An arginine on a beta strand, next to a hydrophobic patch of leucine, isoleucine, phenylalanine and methionine, marks this site on the target, a DUF4440 domain-containing protein from a Nitrospirota bacterium. A 76-residue minibinder lays two helices across these strands. Every structure and binding outcome here is a computed prediction, and none comes from an experiment.

Target sequence: MLQNTIKTLVAVTLLVLGYQSTVNAGKDTQCKADIQILLNNYQQALNDSDASKVAPLYADDGVFMPSKKPSAIGRAQVKITYQEVFKELDLNIKFHIDEIERHGDIAFVRTTSDGKITLLEKNAIIKNNSRELFIMKRINDTWMIYRYIFNEMS

Starting binder sequence: SNSNLSPEEIESTPGFAAAYRPAMEMQRETRKEYEALDADSEEKKKEKEDQLADIREMLKFLKTQLQKNLQALADA

Backbone model:
Amino acid sequence: MLQNTIKTLVAVTLLVLGYQSTVNAGKDTQCKADIQILLNNYQQALNDSDASKVAPLYADDGVFMPSKKPSAIGRAQVKITYQEVFKELDLNIKFHIDEIERHGDIAFVRTTSDGKITLLEKNAIIKNNSRELFIMKRINDTWMIYRYIFNEMS
Amino acid sequence: SNSNLSPEEIESTPGFAAAYRPAMEMQRETRKEYEALDADSEEKKKEKEDQLADIREMLKFLKTQLQKNLQALADA
């Protein structure tokens, strides 16, 4: 009687742990697919110089931290900042995901990017070689950019 | 409220350490790379200084966001 109760309790515990592990693996797989789509959309919007396509990819309170410019806090400022960037720069870049760590509805995403940047006023082309930090947040089942900074690799 | 938390205590606080710690760690490691970089021209010196300034701003912002979230939790 007691041995059968202990065996049943152990068996139920193992089934619960296995179920939770399977649920988390499924969430991680879906997160990686959704984040890849988000980054493809962001890359395309940047390469199209389309600030109206960029801004909705950010959370309402998302922050873009550009180099040598004030941080853009919220979608409206993100749109305005990218309108200014696209007057100065034409981007032709590609993101490569190096790491994704999902923690519930928040994810750390590390990328590198390559390509070229055309400085429009000088009509000069420079090489892009950067690493990027994204914090992404799932809001109403949609992954969005919550915080973004990049650093040029020297 | 926990306005006197050390950087290590802020990073270890439940609910935020999971994503913000690797982000802060990445930025700290990038900072170390730039601090160690020999800048033997005026252009390289400016690039190094610009990158270090960007990294400081991100680390400050992440710390500030963590403190705001801790305050919101304390107020709930």

The arginine is target R131. From the binder's first helix, E33 forms a salt bridge with it, T30 adds a hydrogen bond and M26 rests against it, while P22 and A23 cover target F108. From the second helix, M58 and F61 settle around target M65. Each mutant is built on and compared with the parent sequence, the best design up to that point.

The first mutant, A18V/Y20I/E33R, is inferior by the score. In the parent sequence, A18 touches target H103, Y20 grazes target I135 and Y146, and E33 pairs with target R131. The mutant cannot be placed reliably on the target. Setting one arginine opposite another plausibly causes repulsion, though the other edits may share the blame.

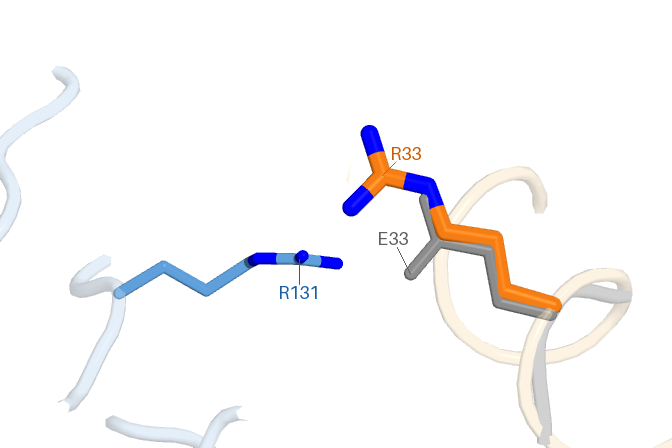
E33R laid onto the earlier pose beside target R131, with the old side chain gray, the new one orange and target residues blue. In every panel, a dashed line is a polar contact in that particular model; the description keeps to bonds found in a majority of the models.

E33Y on its own is inferior by the score, and it too yields no dependable binding pose. Tyrosine can form hydrogen bonds but lacks glutamate's negative charge, which suggests that the salt bridge to target R131 helps position the first helix.

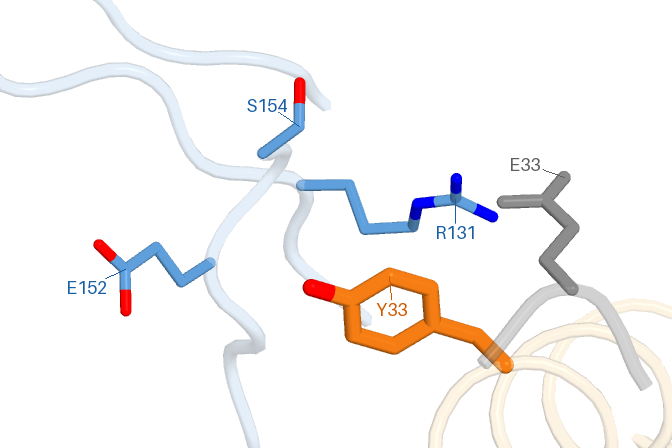
E33Y with target R131, E152 and S154.

With A18L/M26L/E57A, the design is inferior by the score. Binder M26 originally lies against target R110, R131 and L133, A18 meets target H103, and E57 just brushes target M65. Branched leucine may fit less well than flexible methionine, but the new pose is uncertain and the edits cannot be separated.

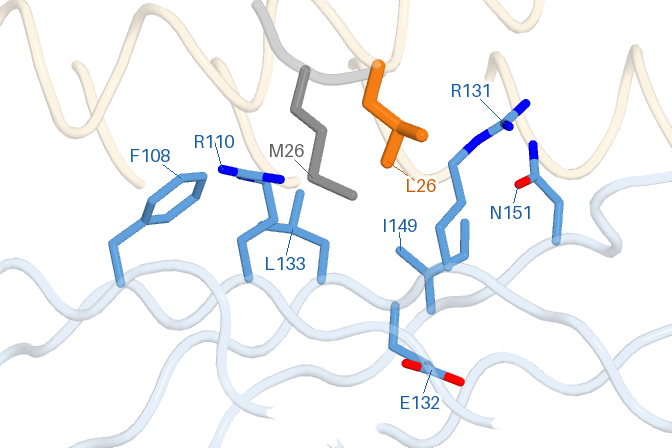
M26L among target F108, R110, R131 and L133.

T30Q/D54M comes out about level by the score and is not kept. Glutamine reproduces threonine's hydrogen bond to target R131 and its contact with target N151. On the second helix, position 54 trades a hydrogen bond to target S67 for packing against target M65, possibly an even exchange.

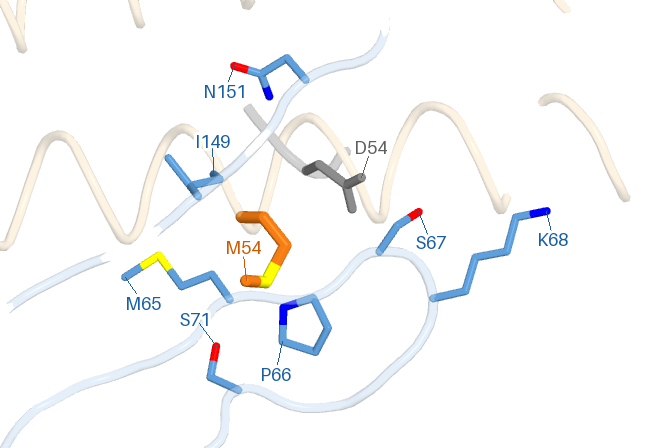
D54M near target M65, S67 and K68.

By the score, S1G/K63E is far superior, and it becomes the parent sequence. Neither position 1, in a loop, nor position 63, on the second helix, makes lasting contact with the target before or after. Elsewhere, binder Y20 gains a hydrogen bond to target R147, and binder D54 gains one to the backbone of target K68. The effect may be indirect, as contacts at the edited positions do not explain it.

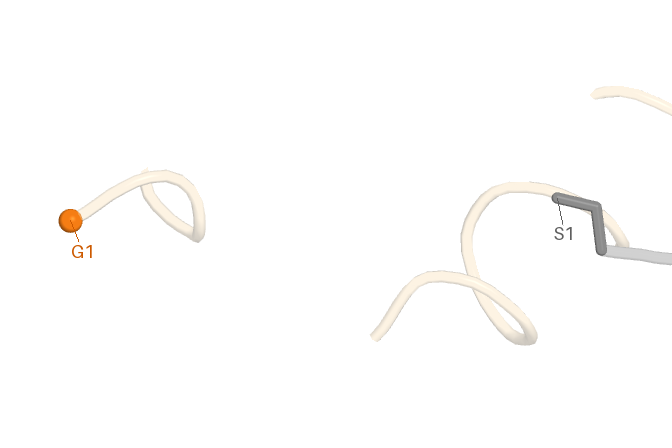
S1G with the old binder laid onto the new pose and no target residue near enough to draw.

The mutant E33L/F61L is far inferior by the score, with no trustworthy pose. It removes both the charge that pairs with target R131 and the ring that covers target V63, M65 and R147. Losing the salt bridge fits the earlier results at position 33, although the smaller side chain at 61 may also contribute.

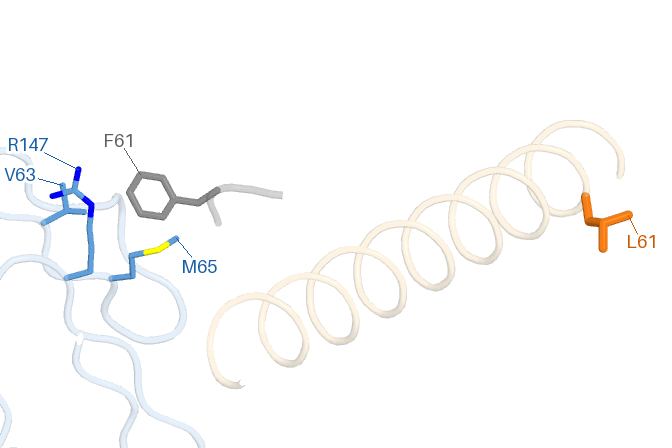
F61L laid onto the earlier pose, with target V63, M65 and R147.

Q51R is superior by the score and is carried forward. On the second helix, glutamine only skims target E152, whereas the longer arginine lies against it and donates a hydrogen bond to its backbone. Binder Q27 also picks up contact with target L133. The added reach may help, but this comparison does not single out the hydrogen bond as the cause.

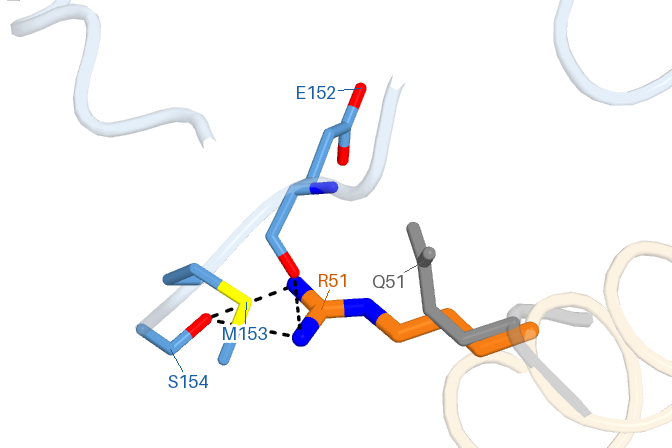
Q51R beside target E152, M153 and S154.

Next, F61M proves inferior by the score. Methionine retains the contacts with target V63 and M65 but loses target R147, whose long side chain may pack better against a ring in this pose. Binder M26 also leaves target E132. New contacts, from binder A19 to target I106 and binder E47 to target K68, evidently do not compensate.

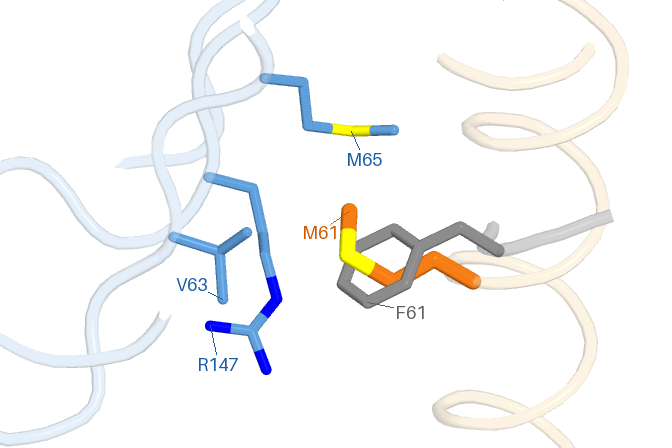
F61M with target V63, M65 and R147.

Y20F/T30Q gives a mutant that is far inferior by the score and has no reliable placement. In the parent sequence, Y20 leans on target I135, while T30 engages target R131 and N151. T30Q was tolerated earlier, which casts suspicion on the loss of tyrosine's hydroxyl, but the background differs and neither edit is tested alone.

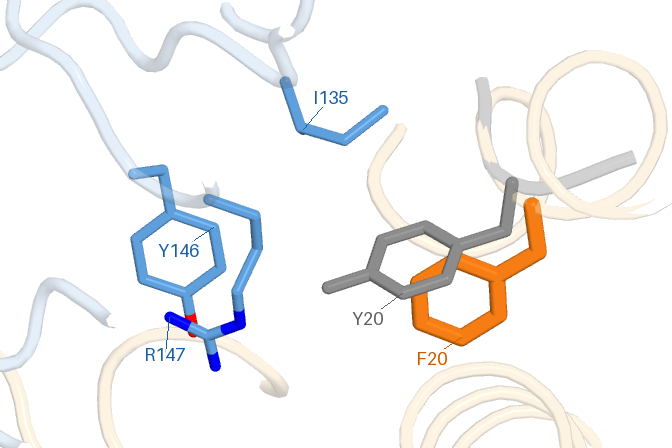
Y20F laid onto the earlier pose near target I135, Y146 and R147.

E11Q leaves the design essentially unchanged by the score, so E11 stays. This first-helix glutamate forms a hydrogen bond with target Y146 and a salt bridge with target R147. Glutamine holds neither, and binder F16 slips off target K137. These contacts seem to add little, perhaps because water competes well for the polar groups.

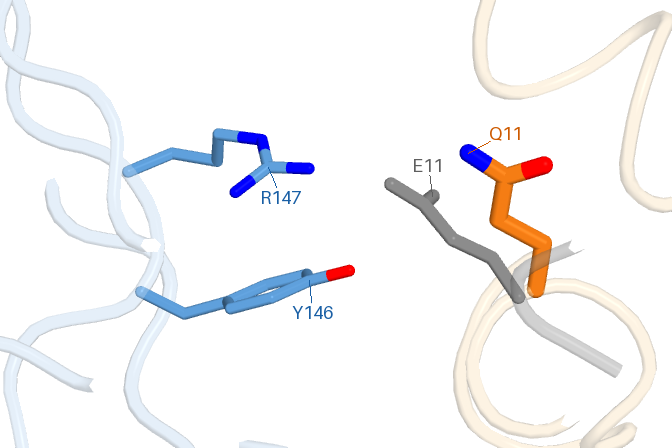
E11Q beside target Y146 and R147.

The combination E11T/M26W/R51H is far inferior by the score. Threonine gives up the polar contacts of E11, and histidine scarcely reaches target E152. Tryptophan remains against target R110, R131 and L133 but loses target F108 and E132. Since the contacts at 11 looked dispensable, the bulky ring at 26 or the shorter side chain at 51 is the likelier cause.

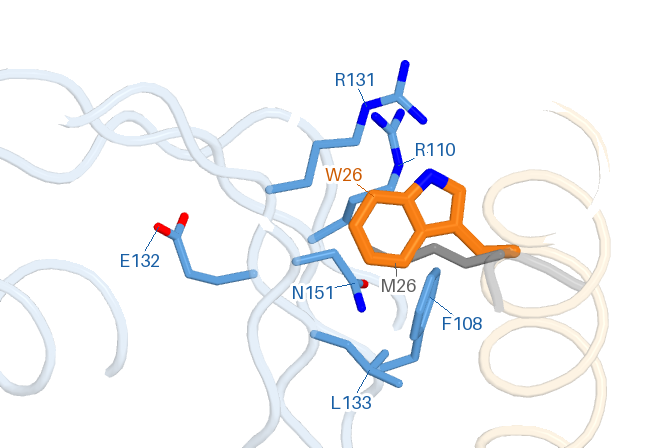
M26W among target F108, R110, R131, E132 and L133.

R51L roughly ties with the parent sequence by the score and is set aside. Leucine loses the backbone hydrogen bond to target E152 and hardly meets that residue. Meanwhile, binder A19 gains target I135 and binder M26 loses target F108. The arginine's hydrogen bond therefore appears unnecessary in this pose.

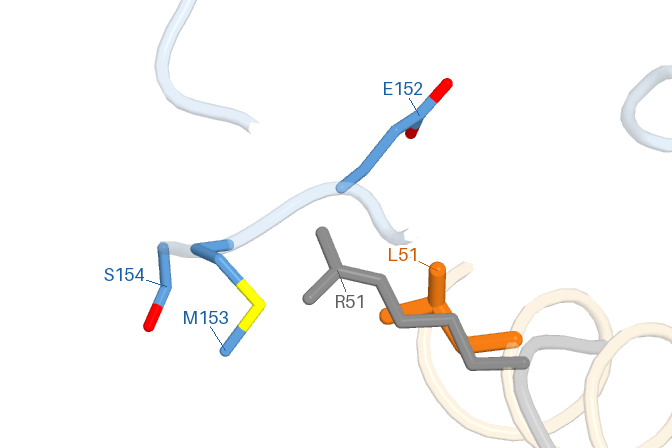
R51L near target E152, M153 and S154.

P22A/R51Q/F61M is superior by the score and takes over as the parent sequence. Alanine keeps proline's contact with target F108 and adds target L133, the restored Q51 lies against target N151 instead of E152, and M61 reaches target V63, M65 and R147.

The whole binder shifts. Its S12 now meets target I106 and forms a hydrogen bond with the backbone of target D105, and its P14 replaces A18 against target H103. Binder F16 lets go of target K137, and binder A23 of target F108. Alanine suits a helix better than proline and may permit this reseating, but no edit is isolated here. Notably, F61M was unfavorable alone, so its value may depend on the accompanying edits.

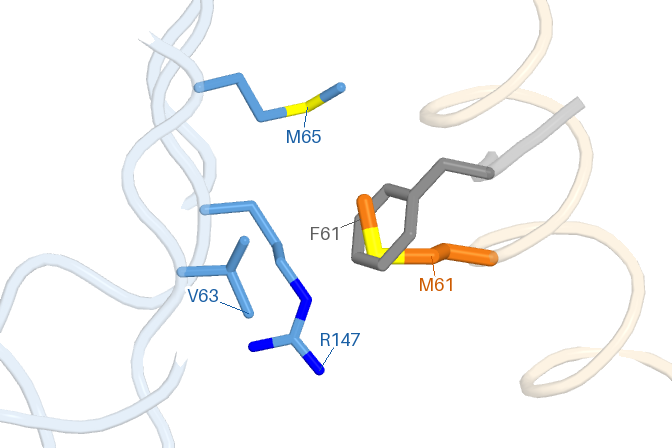
F61M against target V63, M65 and R147.

By the score, Q51L is far inferior. Leucine leaves target N151 and only grazes target E152. The pose moves, undoing the new contacts of binder S12 and P14 and restoring older ones, such as binder A18 on target H103. Leucine was tolerated here before, so the apparent need for a polar side chain seems specific to the shifted pose.

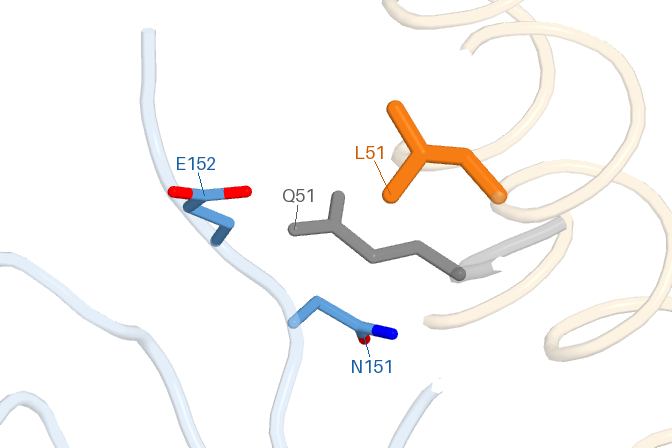
Q51L with target N151 and E152.

Q51D is about equal by the score, and the parent sequence stands. Aspartate stays against target N151, and binder K44 gains a salt bridge with target E152. This suggests that polarity and contact with target N151 matter more here than charge.

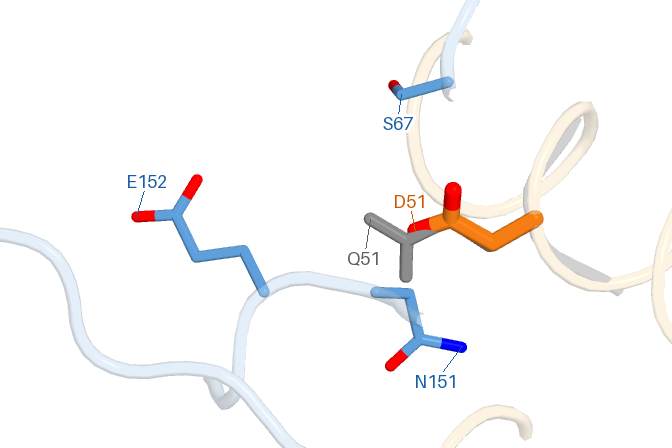
Q51D with target S67, N151 and E152.

A22L makes the design far inferior by the score. Leucine still touches target F108 but exchanges target L133 for the charged E101. The pose shifts, bringing binder A23 and M26 onto target F108 while binder S12 and P14 lose their hold. The close seating of this helix probably leaves too little room for leucine.

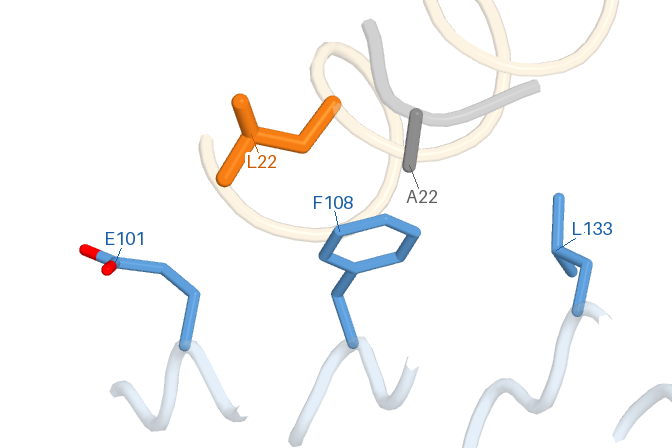
A22L among target E101, F108 and L133.

F16L/A19Y is inferior by the score. Position 16 moves from target I106 and Y146 to target R147. Where alanine touches only target I135, tyrosine spreads over target M65, F108, L133, F134, I135 and R147, with hydrogen bonds to the backbone of target L133 and I149. These contacts belong to a different pose, so the large ring may displace a better overall arrangement.

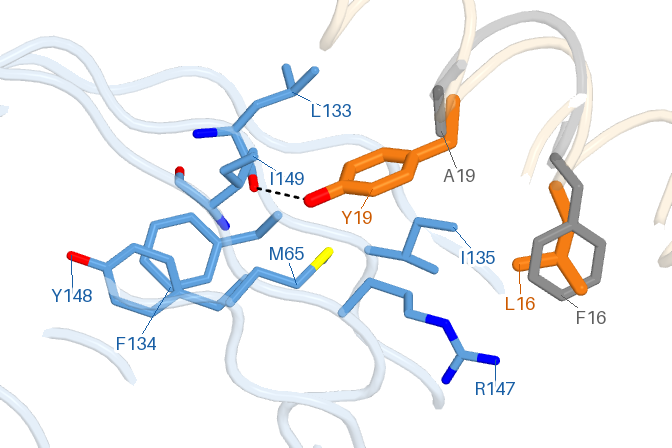
F16L and A19Y with target M65, L133, I135, R147 and I149.

The best design overall is the one produced by P22A/R51Q/F61M. It differs from the start by S1G/P22A/F61M/K63E, is far superior to it by the score, and has a confidently predicted interface.

Final binder sequence: GNSNLSPEEIESTPGFAAAYRAAMEMQRETRKEYEALDADSEEKKKEKEDQLADIREMLKMLETQLQKNLQALADA

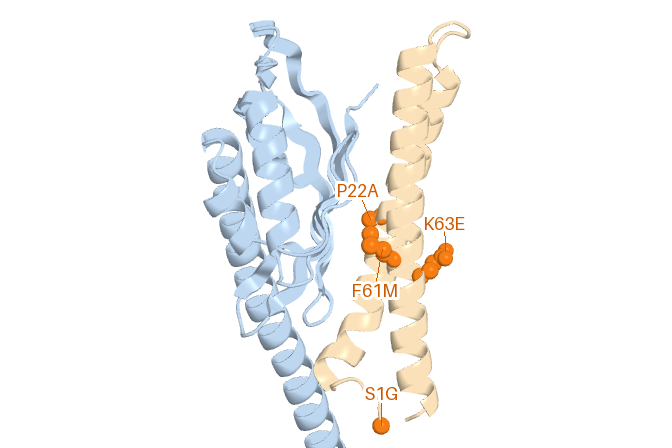
The final complex, with the target pale blue, the binder pale orange and side chains that differ from the start as orange spheres.

Against this target, the predictions favor a hydrophobic center with polar contacts around it. In the center, binder M58, M61 and L62 cover the patch formed by target V63, M65, I135 and I149, binder F16 meets target I106 and Y146, and flexible M26 lies along target R131. Alanines at binder positions 19 and 22 appear to let the first helix sit close, with S12 and P14 reaching target D105 and H103. Position 61 takes phenylalanine or methionine, depending on the rest of the design.

Around that center, the predictions favor glutamate at 33 and a hydrogen-bonding side chain at 30, both facing target R131, and glutamine or aspartate at 51 beside target N151. They argue against removing the negative charge at 33 and against leucine at 22 or 51 in the final pose. More tentatively, since these edits come only in combinations, they also discourage large rings at 19 or 26 and replacing the tyrosine at 20.